# Reshaping a minibinder for a DUF1798 family protein

The starting design is a helical minibinder of 94 residues, modelled with its third and fourth helices against the target, a DUF1798 family protein.

Target sequence: MLQQCIESLMNDIIRIEHYFKASKDGQQFNFVMDIQPFTEKVDKHLSMLENYKVQVISLPLMNEKKYQLMIAHIKDLSVSCFFSKTSKKVFIDQFKAVKHELHYLNRMINT

Starting binder sequence: GVNFDKEEILAIEDKDEAIQKLTEILKEIRGMYEQIKEFGAEEEDKEEFIEDVEEYIDTVARLVKKFADEQSVAEVRKLLELNGSALRIVKDLR

Folding the sequences together gives this model.
């Protein structure tokens, strides 16, 4: 269901934020045990959301361009959160945009 | 077995070329995997194949680190897709 897709992605961005803070604090992440499984999980959640694309882009304040940008930002964040060299400004700008969009979708679907 | 030069791959400067080379190697790995599934293999031969696939996985992991340091997120994602396929083969054979 679309609601479950949005909830899964909202949980994913919570984890993304934790990973970003940890990476900036110097934590190293294992490619096979940490990074690969997480990015695959996020990609699975995004592929499930794609089944509801028409419904999502039909919502007020949504369109094809905003949808694709949100997807692109989530994909970028799911990788960049693991690396200390990631620009804090770029990460936070993308993260805030995604968080805003997901909370909007969550509000519209739950009403 | 699957044969490739890890240091040659790691030395490739063009990211798209490195990804293309790894894609070709993965096709060879898949072909060998299908032969093992269809005809079986002695335990020593299967373990050698798994070790070759693990060498591929390590090579991809090192490129992920390199490309991430260069802010090449799109290319990192392509590498992760290739690696996911290899990891599933190792998991299935063990």
């Amino acid at each position: 269901m679309l609601q479950q897709c949005i909830e899964s992605l909202m949980n994913d961005i919570i984890r993304i934020e934790h990973y970003f803070k940890a990476s900036k604090d110097g934590q190293q992440f294992n490619f096979v045990m940490d990074i690969q499984p997480f990015t695959e999980k996020v990609d699975k959640h995004l592929s499930m959301l794609e089944n509801y694309k028409v419904q999502v882009i039909s919502l007020p304040l949504m369109n094809e361009k905003k949808y694709q940008l949100m997807i692109a930002h989530i994909k970028d964040l799911s990788v960049s959160c693991f690396f200390s060299k990631t620009s804090k400004k770029v990460f936070i700008d993308q993260f805030k945009a995604v968080k805003h969009e997901l909370h909007y979708l969550n509000r519209m679907i739950n009403t | 077995g699957v044969n490739f030069d890890k240091e040659e791959i790691l030395a490739i400067e063009d990211k798209d070329e490195a990804i293309q080379k790894l894609t070709e190697i993965l096709k060879e790995i898949r072909g060998m995997y299908e032969q093992i599934k269809e005809f079986g293999a002695e335990e020593e031969d299967k373990e050698e194949f798994i070790e070759d696939v693990e060498e591929y996985i390590d090579t991809v992991a090192r490129l992920v680190k390199k490309f991430a340091d260069e802010q090449s997120v799109a290319e990192v994602r392509k590498l992760l897709e290739l690696n996911g396929s290899a990891l599933r083969i190792v998991k299935d054979l063990r």

On binder helix 3, A61 and V64 meet target F31, while A68 and D69 rest against target loop residues F83 and K85. Helix 4 lies across the target's helices: binder V73 and V76 touch target V79, binder R77 pairs with target D43, and binder L80, N83 and L87 gather around target Q36.

All structures and outcomes here come from computational prediction, and none has been checked by experiment. Each round makes replacements in the current lead, the best binder so far, and is compared with it.

## Round 1: L80→Y + R88→I

Q: On helix 4, L80 touches target F31, Q36 and T39, while R88 grazes target E40. How do tyrosine at 80 and isoleucine at 88 fare?

A: The pair scores below the starting design and is dropped. The binder can no longer be placed reliably. Tyrosine may be too bulky, but the two effects cannot be separated.

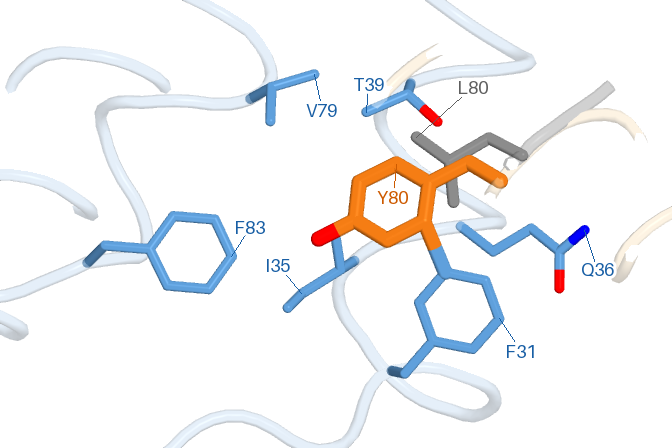
L80→Y near target F31, Q36 and T39, with the old side chain gray, the new one orange and target residues blue. Dashes in these pictures mark polar contacts in a single prediction; the text counts only contacts that most of the models share.

## Round 2: R77→G

Q: R77 on helix 4 forms a salt bridge with target D43, hydrogen bonds to S78 and the K75 backbone, and lies against V79 and the like-charged K75. What happens with glycine?

A: This is a predicted loss, so arginine stays. No dependable pose emerges. Glycine removes the side chain behind those contacts and may also loosen the helix.

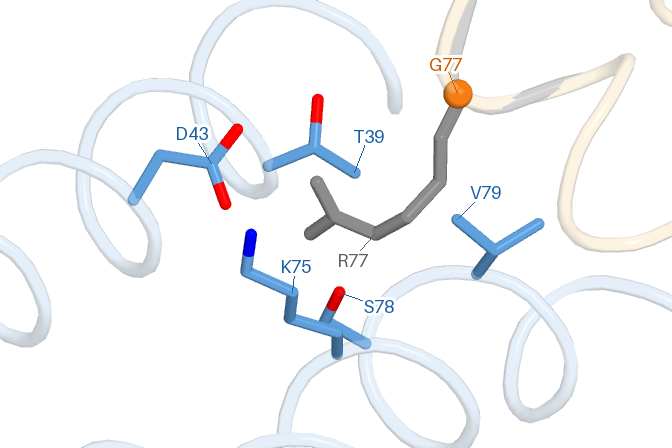
R77→G laid onto the earlier design's pose, beside target D43, K75, S78 and V79.

## Round 3: L80→F

Q: L80 nestles against target F31, Q36 and T39. What does phenylalanine do as the sole replacement?

A: It scores below the current lead and is discarded, with the binder's placement again uncertain. Phenylalanine lacks tyrosine's hydroxyl, which suggests that the ring itself fits poorly.

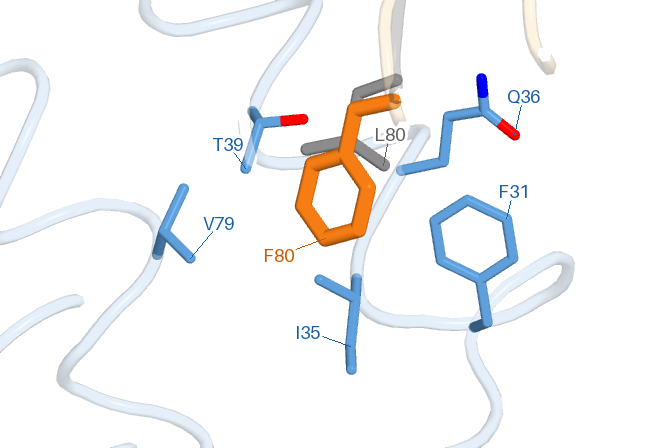
L80→F among target F31, I35, Q36, T39 and V79.

## Round 4: V64→A + L87→M

Q: V64 on helix 3 touches target F31, and L87 on helix 4 touches target Q36. What follows from alanine at 64 and methionine at 87?

A: The result is a predicted gain, and both are carried forward. A64 still meets target F31, while M87 reaches target V32 as well as Q36. Flexible methionine may cover more surface, and alanine may give the target's ring room, but neither can be credited alone.

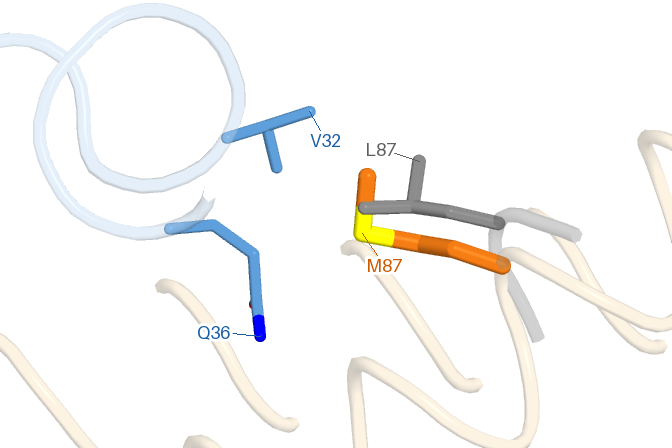
L87→M beside target V32 and Q36.

## Round 5: G84→R

Q: G84 on helix 4 only brushes target Q36 and E40. How does arginine compare?

A: It scores about level with the current lead, so glycine stays. R84 forms salt bridges with target E40 and D43, while binder N83 loses its hydrogen bond to target Q36. That loss, or the cost of pulling charges from water, may offset the new pairings.

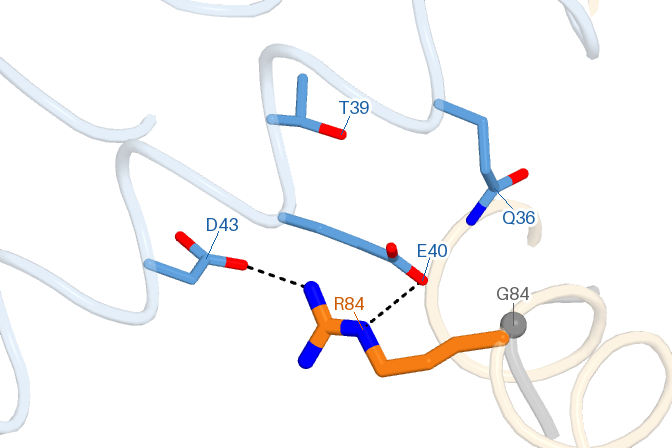
G84→R near target Q36, E40 and D43.

## Round 6: L80→A

Q: Besides touching target F31, Q36 and T39, L80 makes a backbone hydrogen bond to Q36. What if it shrinks to alanine?

A: The prediction is essentially unchanged, and leucine is retained. A80 keeps the backbone bond and its contacts with target F31 and Q36, but gives up T39. This position seems to tolerate a smaller side chain more readily than an aromatic one.

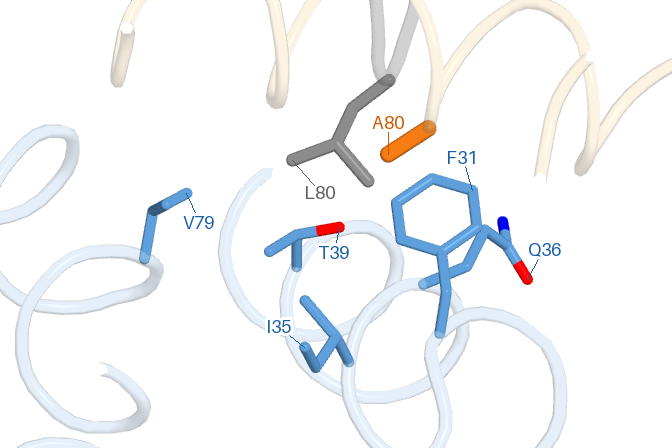
L80→A facing target F31, Q36 and T39.

## Round 7: N83→F

Q: Binder N83, on helix 4, touches target F31 and hydrogen bonds to Q36. What does phenylalanine bring?

A: It roughly ties with the current lead and is not adopted. The ring lies against target F31 and Q36, and the pose shifts. Binder Q71 and V73 now reach target F83, but binder V73 and V76 leave target V79, and R77 loses its salt bridge. The changes appear to cancel.

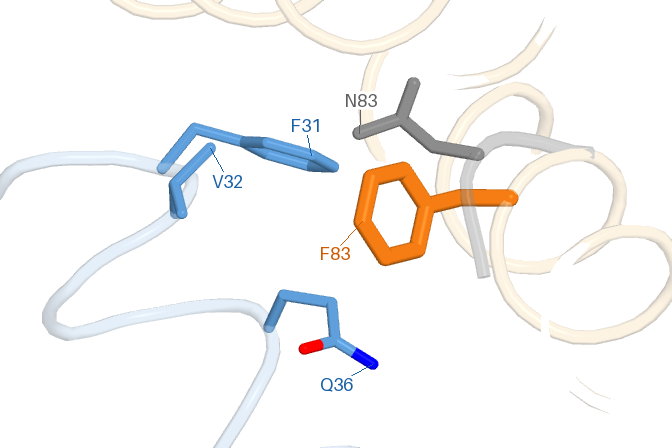
Binder N83→F near target F31, V32 and Q36.

## Round 8: M87→A

Q: M87 lies across target V32 and Q36. What is the effect of trimming it to alanine?

A: The variant scores below the current lead, so methionine remains. A87 has no lasting contact with the target, and binder N83 loses its hydrogen bond to target Q36. Reach probably matters here.

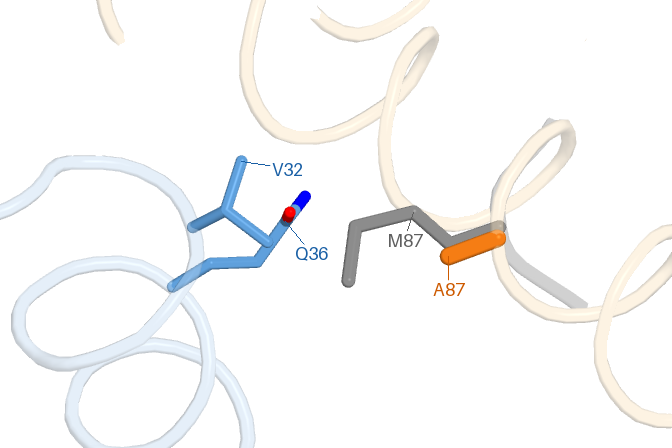
M87→A beside target V32 and Q36.

## Round 9: A68→E

Q: A68, late in helix 3, rests on target F83. How does glutamate fare there?

A: It gives a predicted gain and joins the current lead. E68 still touches target F83. Binder K65 gains a hydrogen bond to target Q28, and binder V76 and L80 reach target F83 and I35 respectively, though Q71 loses its bond to the target K85 backbone. Glutamate's carbon stem can lie on a ring with its charge exposed, and the benefit may come from a closer overall fit.

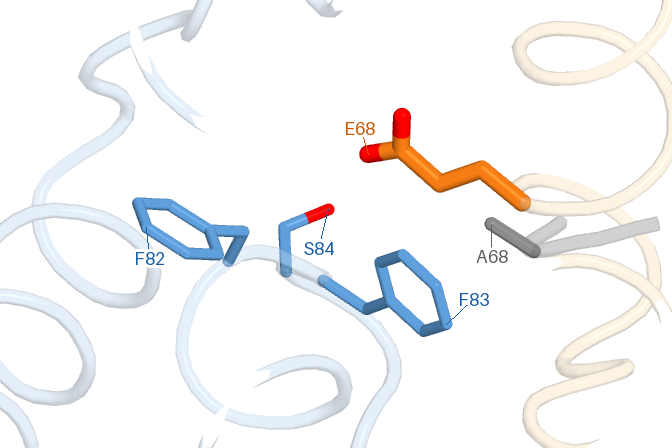
A68→E beside target F82, F83 and S84.

## Round 10: Q71→L

Q: Q71, in the loop between helices 3 and 4, now leans on target K85. What happens with leucine?

A: Leucine scores above the current lead and is kept. Binder L71 and D69 both gain backbone hydrogen bonds to target K85, although binder R88 loses a salt bridge with target E40. Leucine's side chain cannot hydrogen bond, so it may help by settling the loop's backbone.

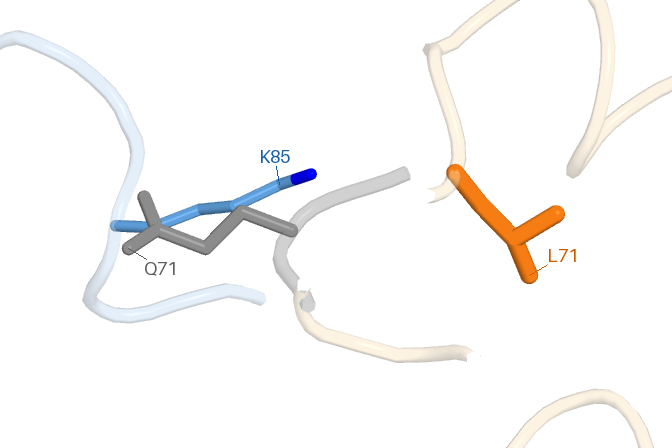
Q71→L near target K85, with the old binder laid onto the new pose.

## Round 11: A61→L

Q: A61 on helix 3 sits against target F31. What does the larger leucine do?

A: It causes a large predicted loss and is rejected. L61 still touches target F31, but binder K65, E68 and N83 lose their respective contacts with target Q28, F83 and F31. The added bulk probably props the surfaces apart.

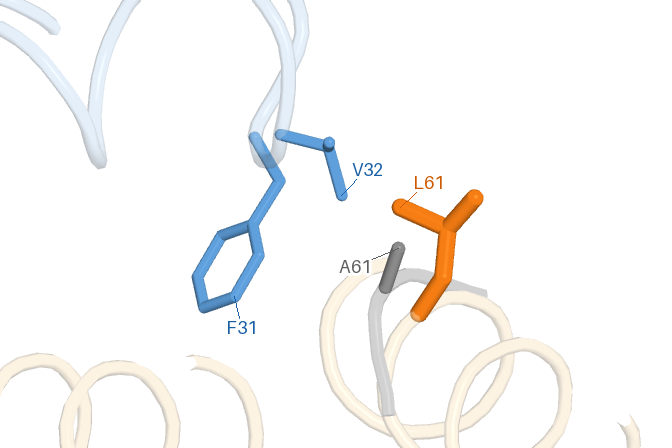
A61→L beside target F31 and V32.

## Round 12: I57→L

Q: I57 on helix 3 makes only glancing contact with target V32. How does its isomer, leucine, compare?

A: It scores far below the current lead, so isoleucine stays. L57 has no consistent target contact, and binder A61 and E68 come away from target F31 and F83. The faint original contact does not explain so large a loss; altered packing within the binder might.

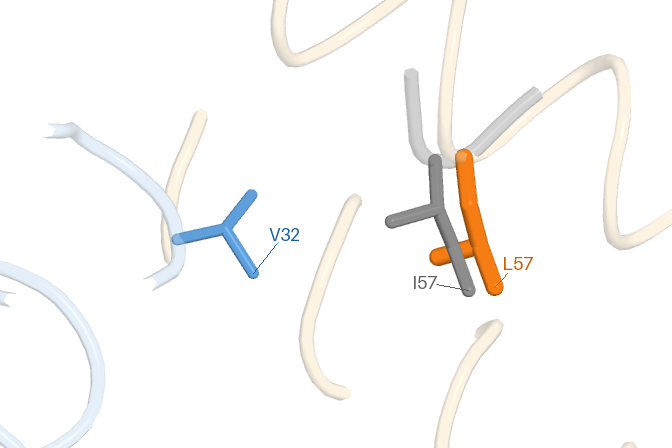
I57→L near target V32.

## Round 13: A61→E + K65→D

Q: On helix 3, A61 touches target F31 and K65 hydrogen bonds to target Q28. What if they become glutamate and aspartate?

A: The predicted loss is large, and neither is kept. E61 trades target F31 for contact with V32 and a hydrogen bond to N30, while D65 finds no steady partner. Crowding at 61, the missing bond to target Q28, or both could be responsible.

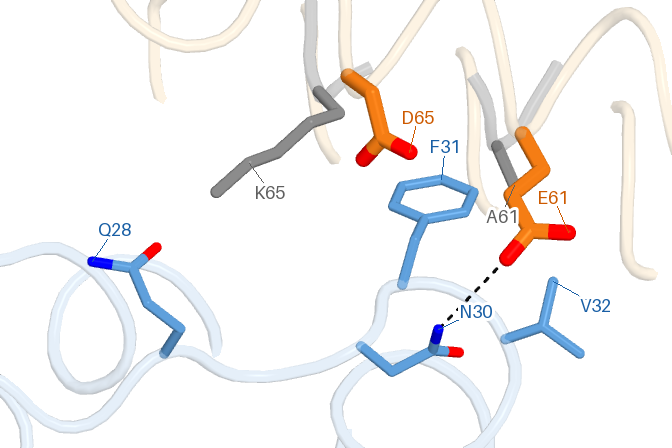
A61→E + K65→D near target Q28, N30, F31 and V32.

## Round 14: V76→Y + R77→Q

Q: V76 on helix 4 touches target V79 and F83, and R77 bonds with target D43, S78 and the K75 backbone. How do tyrosine at 76 and glutamine at 77 fare?

A: Together they score below the current lead and are set aside. Y76 extends to target F31 and I35. Q77 keeps the bond to the target K75 backbone but loses D43 and S78. The broader packing may not repay those lost polar contacts.

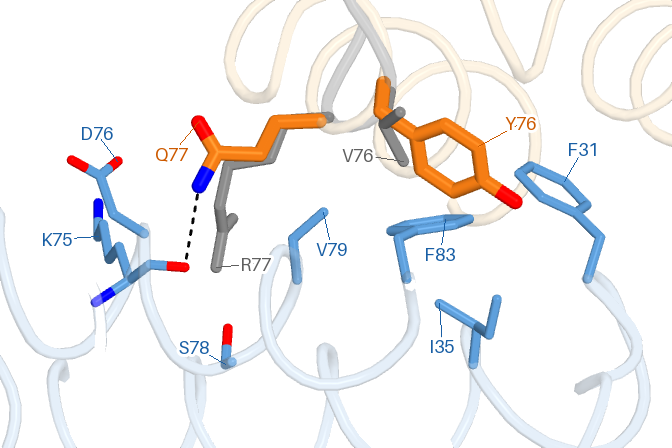
V76→Y + R77→Q among target F31, I35, K75, S78, V79 and F83.

## Round 15: A61→V + G84→T

Q: A61 meets target F31, while G84 skims target Q36 and E40. What comes of valine at 61 and threonine at 84?

A: A large predicted loss leaves the current lead in place. V61 still touches target F31, and T84 hydrogen bonds to target Q36 and E40, so the contacts offer no clear cause. Bulk at 61 would fit the earlier results, although threonine may contribute.

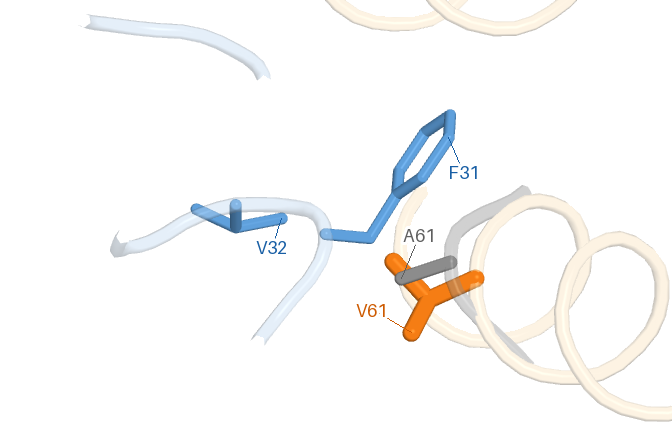
A61→V beside target F31 and V32.

## Round 16: L71→Q + V76→L

Q: L71 makes a backbone hydrogen bond to target K85, and V76 touches target V79 and F83. What if 71 reverts to glutamine and 76 becomes leucine?

A: The pair scores far below the current lead and is dropped. Q71 scarcely reaches target K85, while L76 keeps valine's partners. Undoing the loop replacement probably costs something, and leucine may add crowding at 76.

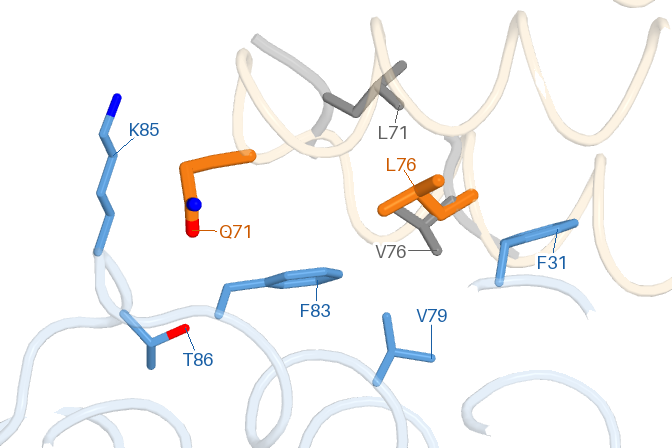
L71→Q + V76→L near target V79, F83 and K85.

## Round 17: A64→H + R77→Q

Q: A64 rests on target F31, and R77 links target D43, K75 and S78. What do histidine at 64 and glutamine at 77 do?

A: They produce a large predicted loss and are discarded. H64 touches target F31 and F83, binder E68 loses target F83, and Q77 only grazes target K75, D76 and V79. Crowding at 64 may compound the loss of arginine's bonds.

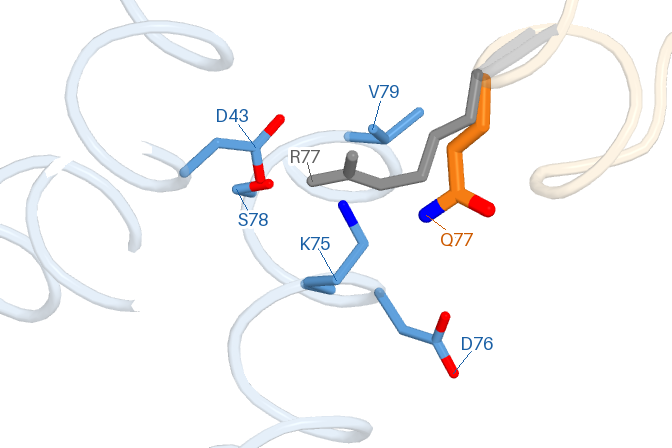
R77→Q near target D43, K75, D76, S78 and V79.

## Round 18: I57→K + L80→R

Q: I57 lightly touches target V32, while L80 sits among target F31, I35, Q36 and T39. How do lysine at 57 and arginine at 80 fare?

A: This variant scores far below the current lead and is not kept. Its pose is too uncertain to interpret. A long, charged side chain plausibly suits the partly nonpolar site at 80 poorly, but position 57 is sensitive too.

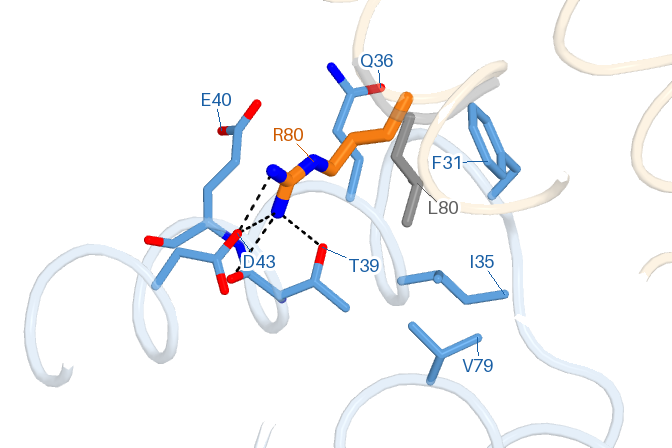
L80→R among target F31, I35, Q36 and T39.

## The final design

The best design carries V64→A + A68→E + Q71→L + L87→M. It scores far above the start, and its interface is predicted with confidence.

Final binder sequence: GVNFDKEEILAIEDKDEAIQKLTEILKEIRGMYEQIKEFGAEEEDKEEFIEDVEEYIDTVARLAKKFEDELSVAEVRKLLELNGSAMRIVKDLR

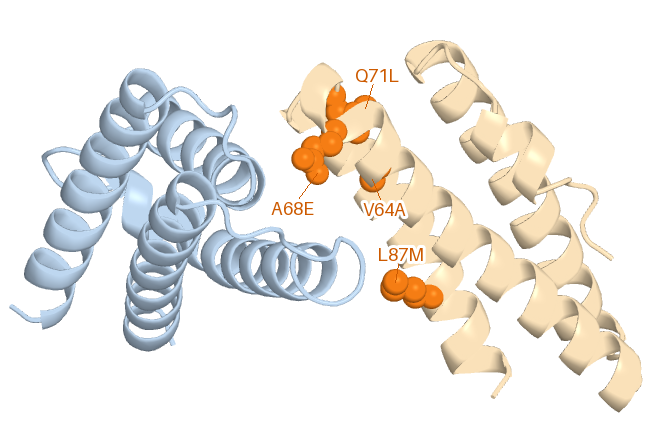
The final complex, with the target pale blue, the binder pale orange and side chains that differ from the start as orange spheres.

## What this target wants from a binder

Around target F31, the predictions favor alanine at binder positions 61 and 64, with isoleucine kept at 57. Every larger residue tried at 61 comes with a large predicted loss, though only leucine is tested alone. Binder position 80 accepts leucine or alanine, whereas variants with an aromatic ring or arginine there lose a reliable pose.

Elsewhere on helix 4, they favor valine at 76 against target V79 and F83, arginine at 77 to engage target D43, S78 and the K75 backbone, and a long nonpolar side chain at 87 to cover target V32 and Q36. Near target F83 and K85, they favor binder E68 and L71, with backbone hydrogen bonds to the lysine.

The predictions argue against crowding target F31 or stripping the side chains from binder positions 77 and 87. They also caution against judging a replacement by its new contacts alone: added salt bridges at binder position 84 and an aromatic ring at 83 each come with losses elsewhere and no predicted gain.